# Reading an antibody interface with a SUI1 homolog, substitution by substitution

The starting design is an antibody Fv that sits with VH against a largely helical surface and VL against loops of its target, the protein translation factor SUI1 homolog from Saliceae. All structures here are predicted, and every binding outcome is computed from them rather than measured.

Target: MSEFDNAIPTAFDPFAEANAEDSGAGTKDYVHVRVQQRNGRKSLTTVQGLKKDYSYNKILKDLKKEFCCNGTVVQDPELGQVIQLQGDQRKNVSSFLVQAGIVKKENIKIHGF

Starting design: VH: EVQLVQSGAEVKKPGASVKVSCKASGYTFTRAAMHWVRQAPGQGLEWMGRIIPILGEPNYAQKFQGRVTMTRDTSISTAYMELSRLRSDDTAVYYCARHIFDYWGQGTLVTVSS VL: QSVLTQPPSVSEAPRQRVTISCSGSSSNFERIDVHWYQQLPGKAPKLLIYYNNERAAGVSDRFSGSKSGTSASLAISGLQSEDEADYYCAAEALNSPATVFGGGTKLTVL

Computed backbone of the complex, before any changes:
């Protein structure tokens, strides 16, 4: 109680980012939403970086139903689990993830806009 | 026509638990996170936690960790908040509120008195 | 010290304009979106402004929001007696799903 109370600023800041030095990567935990153009085929939207302990299959089920599209969860050797959706669903999936509380607006990056 | 309808007021003794329900209608329940916010008499709004209905995954404010449980039943579009080991300073109106933009339940007064 | 700070009360005459401030102390606050809620006496809060400056459906254009640096503002023009309420700003914490509410501002229309 005594020395801890008086020695160091004890401000908790709910708006602070993680310290890059302590976390290593610094800007971790972004969710990346991308579109892949495939030669002669329809576009593919990928969602990378959702929390690993979330059920990707439950999320995918609702995304497919909401957007009436095909999709799958794939395992990438470097990226881990990645949700793939048929078509350019970048705007739709980003809005859905934020509204559902799965990803915070400031933690999602939409590429190709 | 989105509505969040909460269970009725409750009077509890210290040490008891209370479970408040919030039934959603007018939208697809799993499309939005559900938050719980309380307001003591004459005081401001205090965030208690939220649940992701797709996943059933709650997150709690540190102040309530260990005393609060947030759950949902997707088959009846209902979220629940249970607060245990009640104290007199838990007397408040408890609200559910839908994530992002827009809708709050009518509030549930919980009075904790001996 | 990263609490959202609002003045406890403001007052202004009918048909005039009032501004309610919401200040954060963190350097990251300019990256944080602010929402505004109106709470009429005895009622649940109602969303007015989301993501700094977007009006919710059905909200009069007399209400507007802005944000600059570590401060956000709610402006109400053409004040009416029915605008008497408590007004709250809110923002999501950066590294958690928590929502932080300001202390609230009581608006009186004199």
């Amino acid at each position: 109680m005594s020395e801890f109370d008086n020695a160091i600023p004890t401000a908790f800041d709910p708006f602070a980012e993680a310290n890059a030095e302590d976390s290593g990567a610094g800007t971790k935990d972004y969710v990346h939403v991308r579109v892949q153009q495939r030669n002669g085929r329809k576009s593919l939207t990928t969602v990378q970086g959702l929390k690993k302990d979330y059920s990707y299959n439950k999320i995918l089920k609702d995304l497919k139903k909401e957007f009436c599209c095909n999709g799958t969860v794939v395992q990438d050797p470097e990226l881990g689990q990645v949700i793939q959706l048929q078509g350019d669903q970048r705007k739709n999936v980003s809005s859905f993830l934020v509204q559902a509380g799965i990803v915070k607006k400031e933690n999602i990056k939409i590429h190709g806009f | 026509e989105v509505q969040l309808v909460q269970s009725g007021a409750e009077v509890k003794k210290p040490g008891a638990s209370v479970k408040v329900s919030c039934k959603a209608s007018g939208y697809t329940f799993t499309r939005a996170a559900m938050h719980w916010v309380r307001q003591a008499p004459g005081q401001g709004l205090e965030w208690m936690g939220r649940i992701i209905p797709i996943l059933g995954e709650p997150n709690y404010a540190q102040k309530f960790q260990g005393r609060v449980t947030m759950t949902r039943d997707t088959s009846i579009s209902t979220a629940y908040m249970e607060l245990s080991r009640l104290r007199s300073d838990d007397t408040a109106v408890y609200y559910c509120a839908r994530h992002i933009f827009d809708y709050w339940g009518q509030g549930t007064l919980v009075t904790v008195s001996s | 010290q990263s609490v959202l700070t609002q003045p406890p009360s403001v007052s202004e005459a009918p048909r005039q304009r009032v501004t309610i401030s919401c200040s954060g102390s963190s350097s990251n606050f300019e990256r944080i979106d602010v929402h505004w809620y109106q709470q009429l006496p005895g009622k649940a809060p109602k969303l007015l402004i989301y993501y700094n400056n977007e009006r919710a459906a059905g909200v009069s254009d007399r209400f507007s929001g802005s944000k600059s640096g570590t401060s956000a503002s709610l402006a109400i023009s053409g004040l009416q007696s029915e605008d008497e309420a408590d007004y709250y700003c809110a923002a999501e914490a950066l590294n958690s799903p928590a929502t932080v509410f300001g202390g609230g501002t009581k608006l009186t229309v004199l």

Numbering runs sequentially along each chain, without an antibody numbering scheme. In CDR-H1, VH R31 forms a salt bridge with target E66, while the backbones of VH R31 and A33 hydrogen-bond to those of target A100 and Q99. CDR-H2 lays VH I52, I54 and L55 over a patch that includes target Y54, I59, F96 and I102. VL gathers around target F15 and pairs VL R31 with target E17 and VL D33 with target K105. This is the first working design.

## VH A33→P and I52→T

With VH A33→P and I52→T, computed binding goes down sharply. Originally, VH A33 bonds to the target Q99 backbone and VH I52 rests on target G101 and I102. The variant cannot be placed reliably. Proline lacks a backbone NH, which makes it a suspect, but the substitutions are not tested separately.

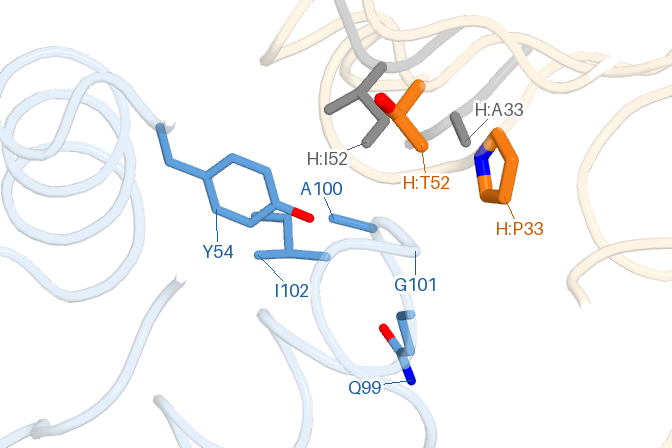
VH I52→T and A33→P near target Q99, G101 and I102, with old side chains gray, new ones orange and target residues blue. Throughout, dashed lines are the polar contacts of just the one model drawn; only those that persist from model to model count as bonds in the text.

## VH A33→G and I52→L, VL S26→Y

Combining VH A33→G, VH I52→L and VL S26→Y is predicted to be deleterious. Glycine keeps the backbone bond to target Q99 and adds one to A100, but leucine misses target I102, and tyrosine gives up serine's contacts with target D13 and F15. These losses may outweigh the gain.

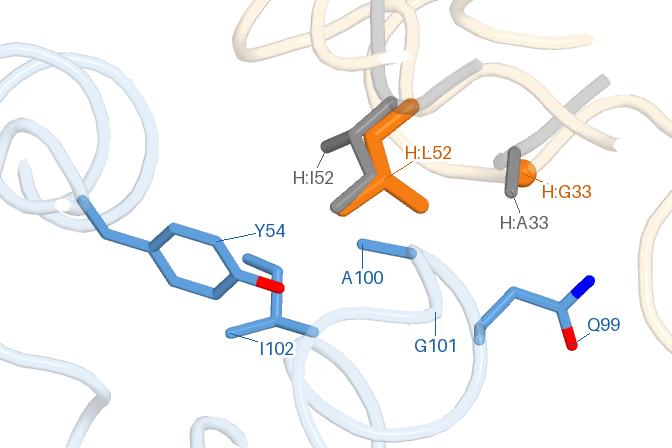
VH I52→L and A33→G beside target Q99, A100, G101 and I102.

## VL R31→Y, D33→W and S96→G

The design with VL R31→Y, D33→W and S96→G comes out far behind in the prediction. No dependable binding geometry emerges. The aromatics remove the charges that paired with target E17 and K105, a plausible cost, and glycine may also loosen CDR-L3.

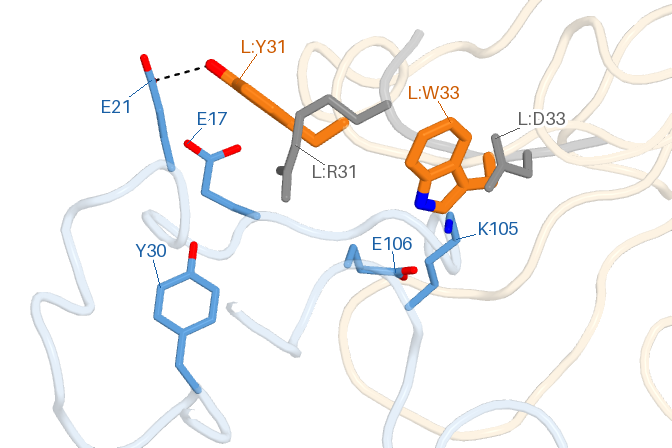
VL R31→Y and D33→W with target E17, K105 and E106.

## VH H99→F

VH H99→F is predicted to be beneficial and enters the working design. In CDR-H3, histidine lies against target Q99, whereas phenylalanine covers V98 as well. A larger, nonpolar ring probably suits this end of the helix, even though VL S26 lets go of target D13 and F15.

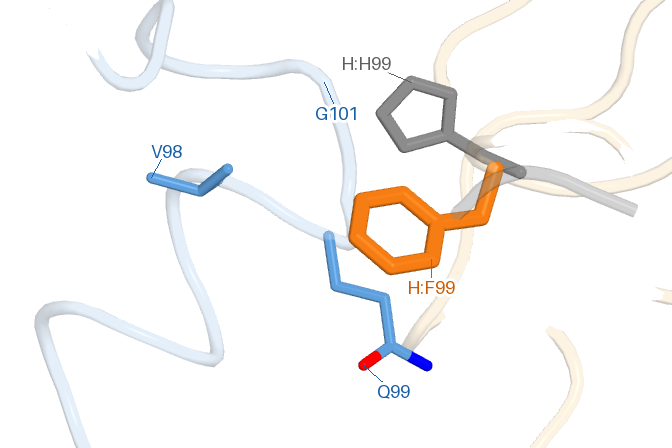
VH H99→F next to target V98, Q99 and G101.

## VL L94→Y

VL L94→Y leaves computed binding about level and is not kept. The CDR-L3 leucine rests on target F15 and E17, while tyrosine hydrogen-bonds to target K28 and, through its backbone, K104. The Fv shifts and the salt bridge from VL R31 to target E17 breaks, so gains and losses may cancel.

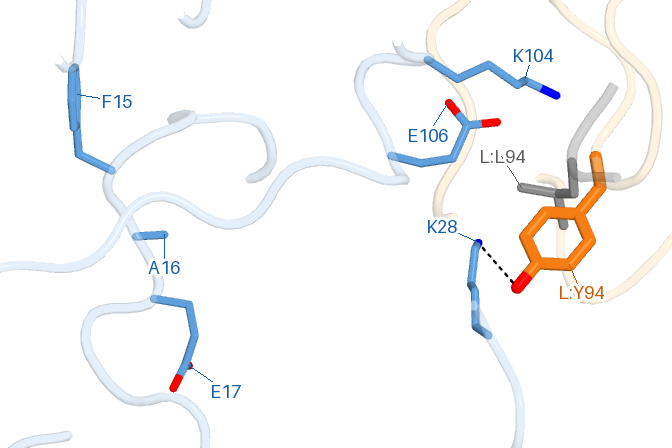
VL L94→Y among target F15, E17, K28 and K104.

## VL I32→L and L94→E

Together, VL I32→L and L94→E are predicted to be neutral, so the working design stands. Both old side chains touch target F15, but their replacements only graze the area around target E106. As the Fv moves, VL E92 settles against target K104 and other F15 contacts disappear. The contacts do not explain why this costs so little.

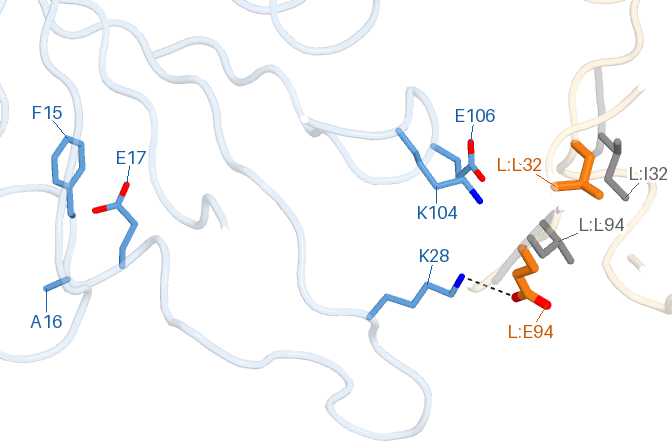
VL L94→E and I32→L with target F15, K104 and E106.

## VL I32→M

Computed binding hardly changes with VL I32→M, which is set aside. Unlike isoleucine on target F15, the flexible methionine finds no lasting partner. The Fv repositions, and VL N28 and R31 release target F15 and E17, suggesting that the prediction tolerates more than one VL arrangement.

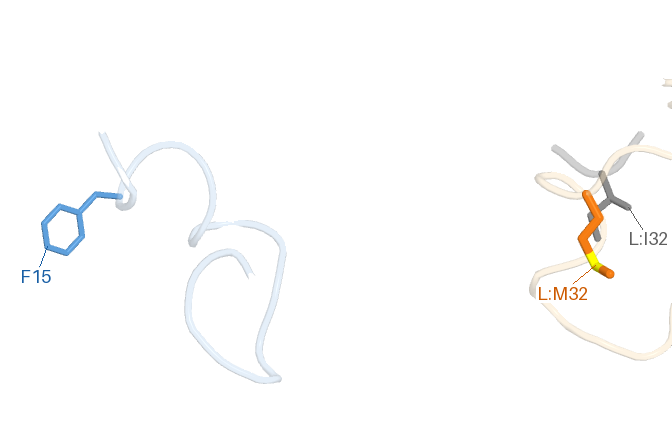
VL I32→M beside target F15.

## VH A32→S, VL L94→Y

VH A32→S with VL L94→Y comes out ahead in the prediction, and both are carried forward. Alanine only brushes target Q99 and A100, whereas serine hydrogen-bonds to Q99. Tyrosine now retains leucine's contacts with target F15 and E17 and makes backbone bonds to P14 and K104. Since tyrosine alone is predicted to be neutral, the gain probably depends on serine or on the pairing.

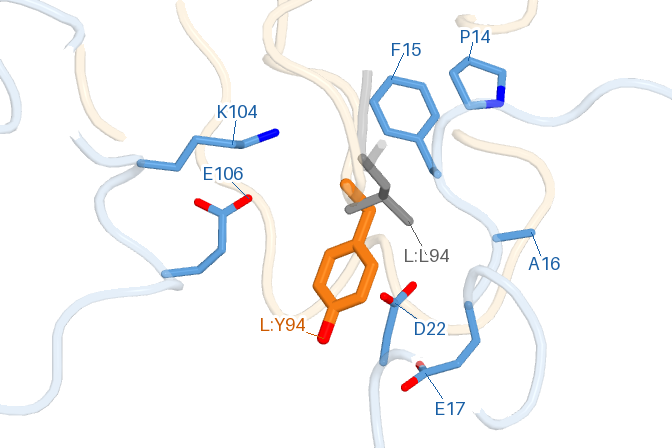
VL L94→Y with target P14, F15, E17 and K104.

## VL I32→V

VL I32→V is predicted to be neutral and is not adopted. Valine is shorter but similarly branched, and it still reaches target F15. VL Y94 slips off target E17 at no evident cost.

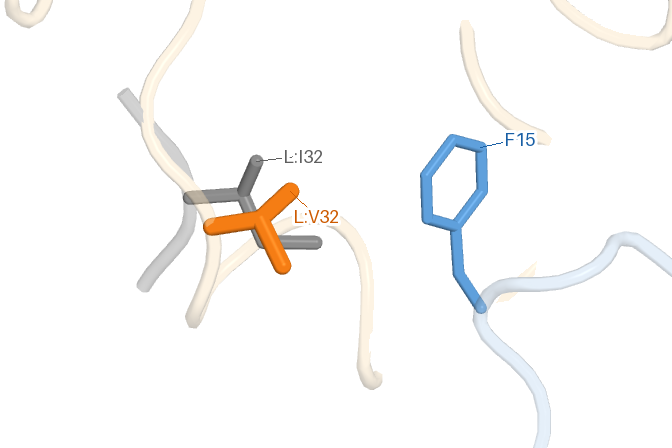
VL I32→V and target F15.

## VH S32→L, VL Y51→Q and E92→Q

Computed binding goes down steeply with VH S32→L, VL Y51→Q and VL E92→Q. Leucine touches target Q99 without serine's hydrogen bond, although VH R31 gains one. VL Q51 scarcely reaches target K105, where tyrosine rested, and VL Q92 meets target K104 while shedding a negative charge near E106. Poorer packing on K105 may contribute, but no single cause is isolated.

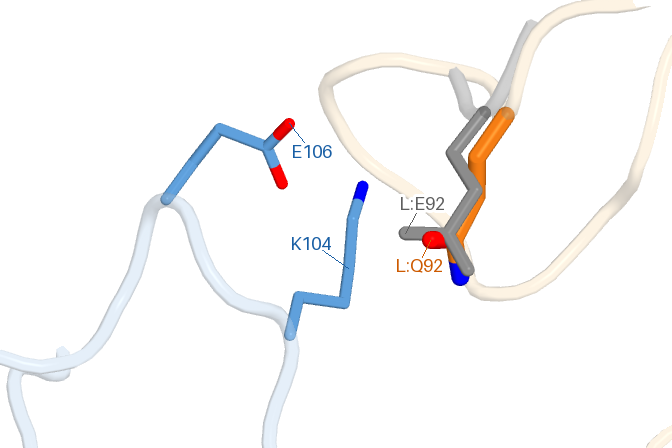
VL E92→Q near target K104 and E106.

## VL Y51→F and E92→Q

The pair VL Y51→F and E92→Q comes out behind in the prediction. Phenylalanine preserves the contact with target K105, and glutamine again lies against K104 and removes the like charge near E106. These contacts do not explain the decline. Possibly the glutamate's attraction to nearby lysines outweighs that repulsion, or the tyrosine hydroxyl matters.

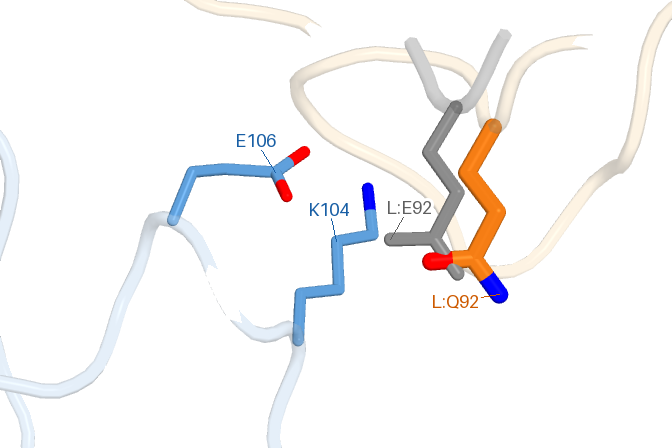
Target K104 and E106 around VL E92→Q.

## VH L55→G, VL S26→K and D33→N

VH L55→G, VL S26→K and VL D33→N are together predicted to be strongly deleterious. Glycine abandons target Y54 and I59, and lysine loses the contact that VL S26 has by now regained with target F15. Asparagine trades the salt bridge to target K105 for a hydrogen bond to E106. The Fv also shifts, separating VH S32 from target Q99, so the damage may be spread over both chains.

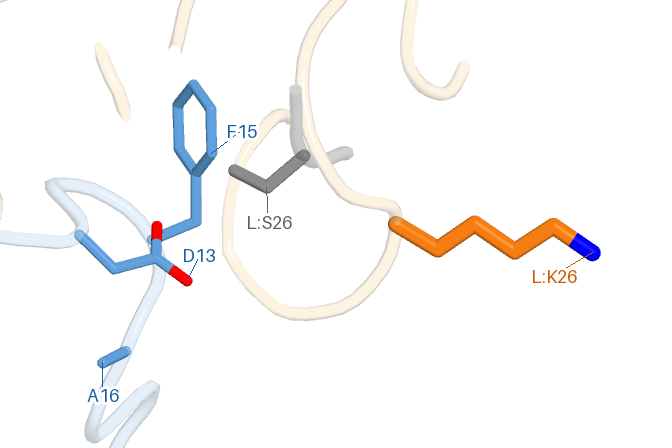
VL S26→K alongside target D13, F15 and A16.

## VH R31→S, VL V100→W

With VH R31→S and VL V100→W, computed binding goes down. Serine keeps the backbone bond to target A100 but loses arginine's salt bridge to E66 and its packing against F96. Tryptophan extends valine's contact with target P14 to F15, apparently too little compensation, and VL S25 loses its bond to target D13.

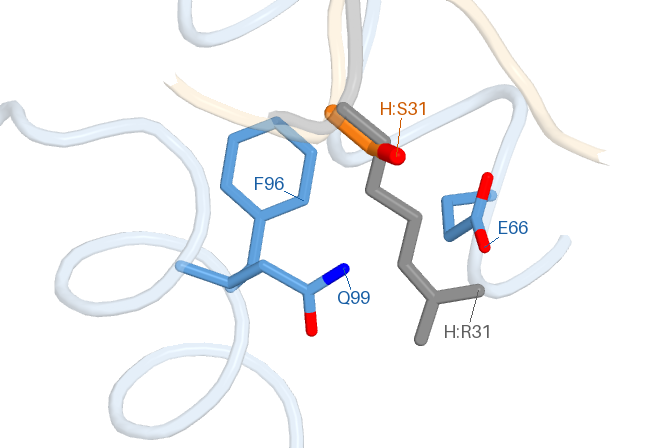
VH R31→S with target E66, F96 and Q99.

## VH S32→N, VL E92→W and S96→E

A design carrying VH S32→N, VL E92→W and VL S96→E falls far behind in the prediction. The old residues sit by target Q99, E106 and K104, respectively, but the new complex is too uncertain to read. All the replacements are larger, so crowding is one possibility.

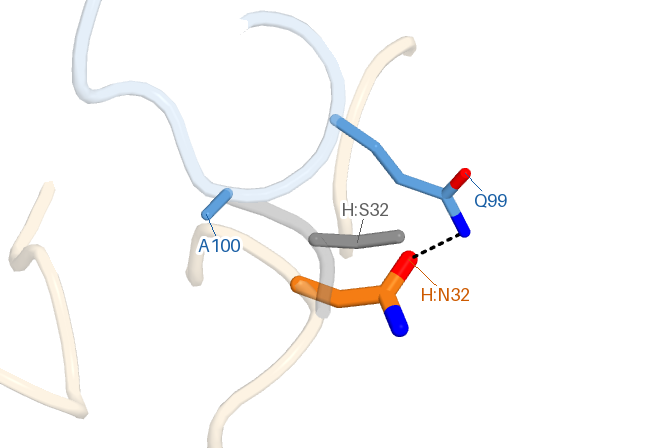
VH S32→N beside target Q99 and A100.

## VH L55→Y and F99→Y

Introducing VH L55→Y and F99→Y is predicted to be deleterious. VH Y55 keeps target Y54 and I59, reaches I102 and bonds to the S55 backbone, while VH Y99 retains target V98 and Q99. VH E57 gains contacts too, but VH I52 loses target I102, and VH I54 loses D62 and F96. The larger ring may displace its CDR-H2 neighbours, or the VH Y99 hydroxyl may be poorly accommodated.

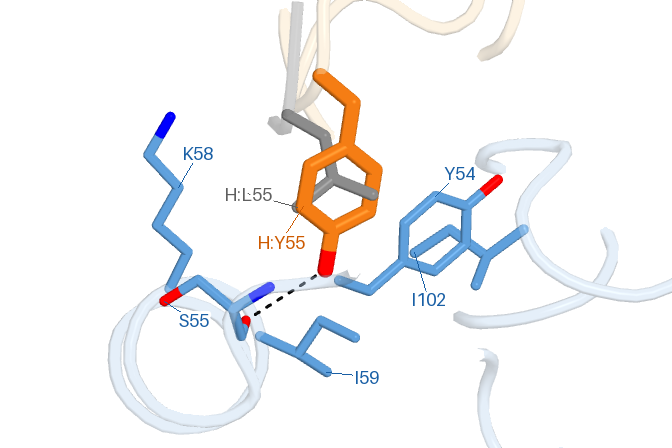
VH L55→Y among target Y54, S55, I59 and I102.

## VH I54→F, VL S26→A and A93→M

Computed binding drops a long way with VH I54→F, VL S26→A and VL A93→M. Phenylalanine retains isoleucine's partners and adds target I102 and a backbone bond to K58, while alanine loses target F15 and methionine loses P14. The Fv moves, breaking the bonds from VH T30 to target D62 and VH R50 to target G101. Extra bulk may gain local contact at the expense of overall fit.

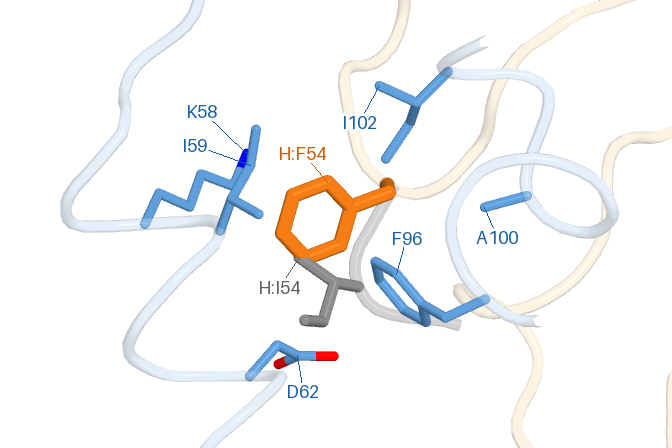
VH I54→F with target K58, I59, D62, F96 and I102.

## VH S32→F, A33→V and I54→V

Computed binding goes up with VH S32→F, A33→V and I54→V, and all three join the working design. Phenylalanine lies against target Q99 in place of serine's hydrogen bond. VH V33 preserves the backbone bond to target Q99 and adds packing against A100 and G101, while VH V54 keeps target K58 and D62 but releases I59 and F96. Elsewhere, VH R31 gains bonds to target S95 and Q99, and VL E92 forms a salt bridge with target K104. A snugger CDR-H1 is a plausible explanation, though the credit cannot be divided.

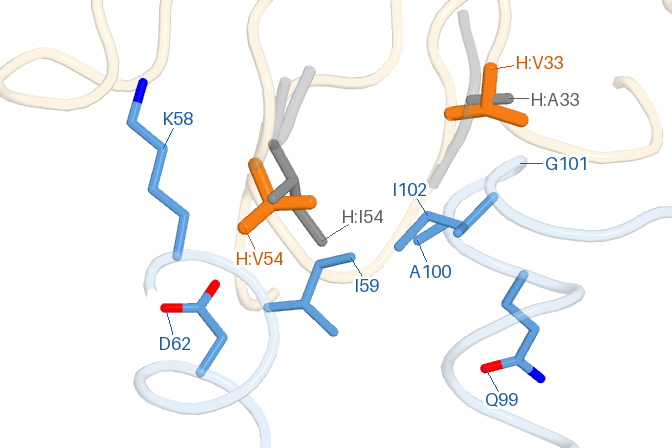
VH I54→V and A33→V with target K58, D62, Q99, A100 and G101.

## VL Y94→H

VL Y94→H comes out about even in the prediction, so tyrosine stays. Histidine leaves target F15 and E17 and only skims K104 and E106. The Fv shifts, and VL E92 loses both its salt bridge to target K104 and its unfavorable proximity to E106, changes that may partly offset each other.

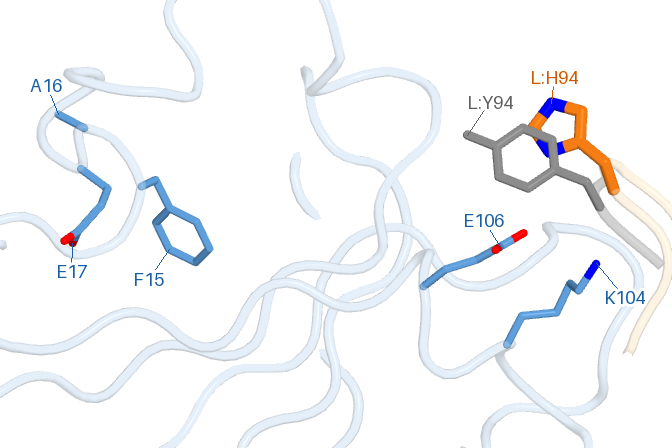
VL Y94→H near target F15, E17, K104 and E106.

## What this target wants from a binder

The best design overall carries VH A32→F, A33→V, I54→V and H99→F, plus VL L94→Y. It comes out far ahead of the start in the prediction, with a confidently modelled interface.

Final design: VH: EVQLVQSGAEVKKPGASVKVSCKASGYTFTRFVMHWVRQAPGQGLEWMGRIIPVLGEPNYAQKFQGRVTMTRDTSISTAYMELSRLRSDDTAVYYCARFIFDYWGQGTLVTVSS VL: QSVLTQPPSVSEAPRQRVTISCSGSSSNFERIDVHWYQQLPGKAPKLLIYYNNERAAGVSDRFSGSKSGTSASLAISGLQSEDEADYYCAAEAYNSPATVFGGGTKLTVL

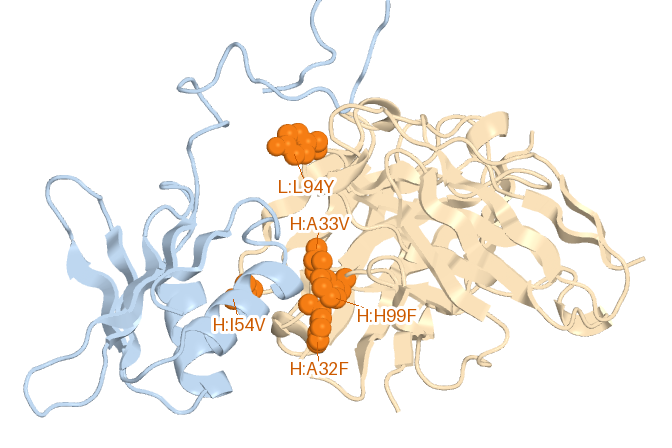
The whole final complex, with the target pale blue, the binder pale orange and side chains that differ from the start as orange spheres.

The predictions favor close coverage of target V98 through G101. Phenylalanine at VH 99 has the cleanest support, since it raises computed binding on its own. VH F32 and V33 are favored as part of a combination that preserves backbone pairing with the target. Beside them, arginine at VH 31 supplies both a positive charge for target E66 and a long side chain for F96.

In CDR-H2, the predictions favor moderate aliphatic side chains: isoleucine at VH 52, valine or isoleucine at 54, and leucine at 55. On VL, they favor keeping R31, D33 and E92 opposite target E17, K105 and K104, though that evidence comes from combined substitutions. VL 32 and 94 cover target F15 but tolerate several side chains.

The choices to avoid, all seen only in combinations, are proline at VH 33, aromatics at VH 54 or 55, glycine at VH 55, and removal of those charged partners. Added contacts at one residue can accompany lower computed binding, so judge each substitution by what its neighbours keep as well.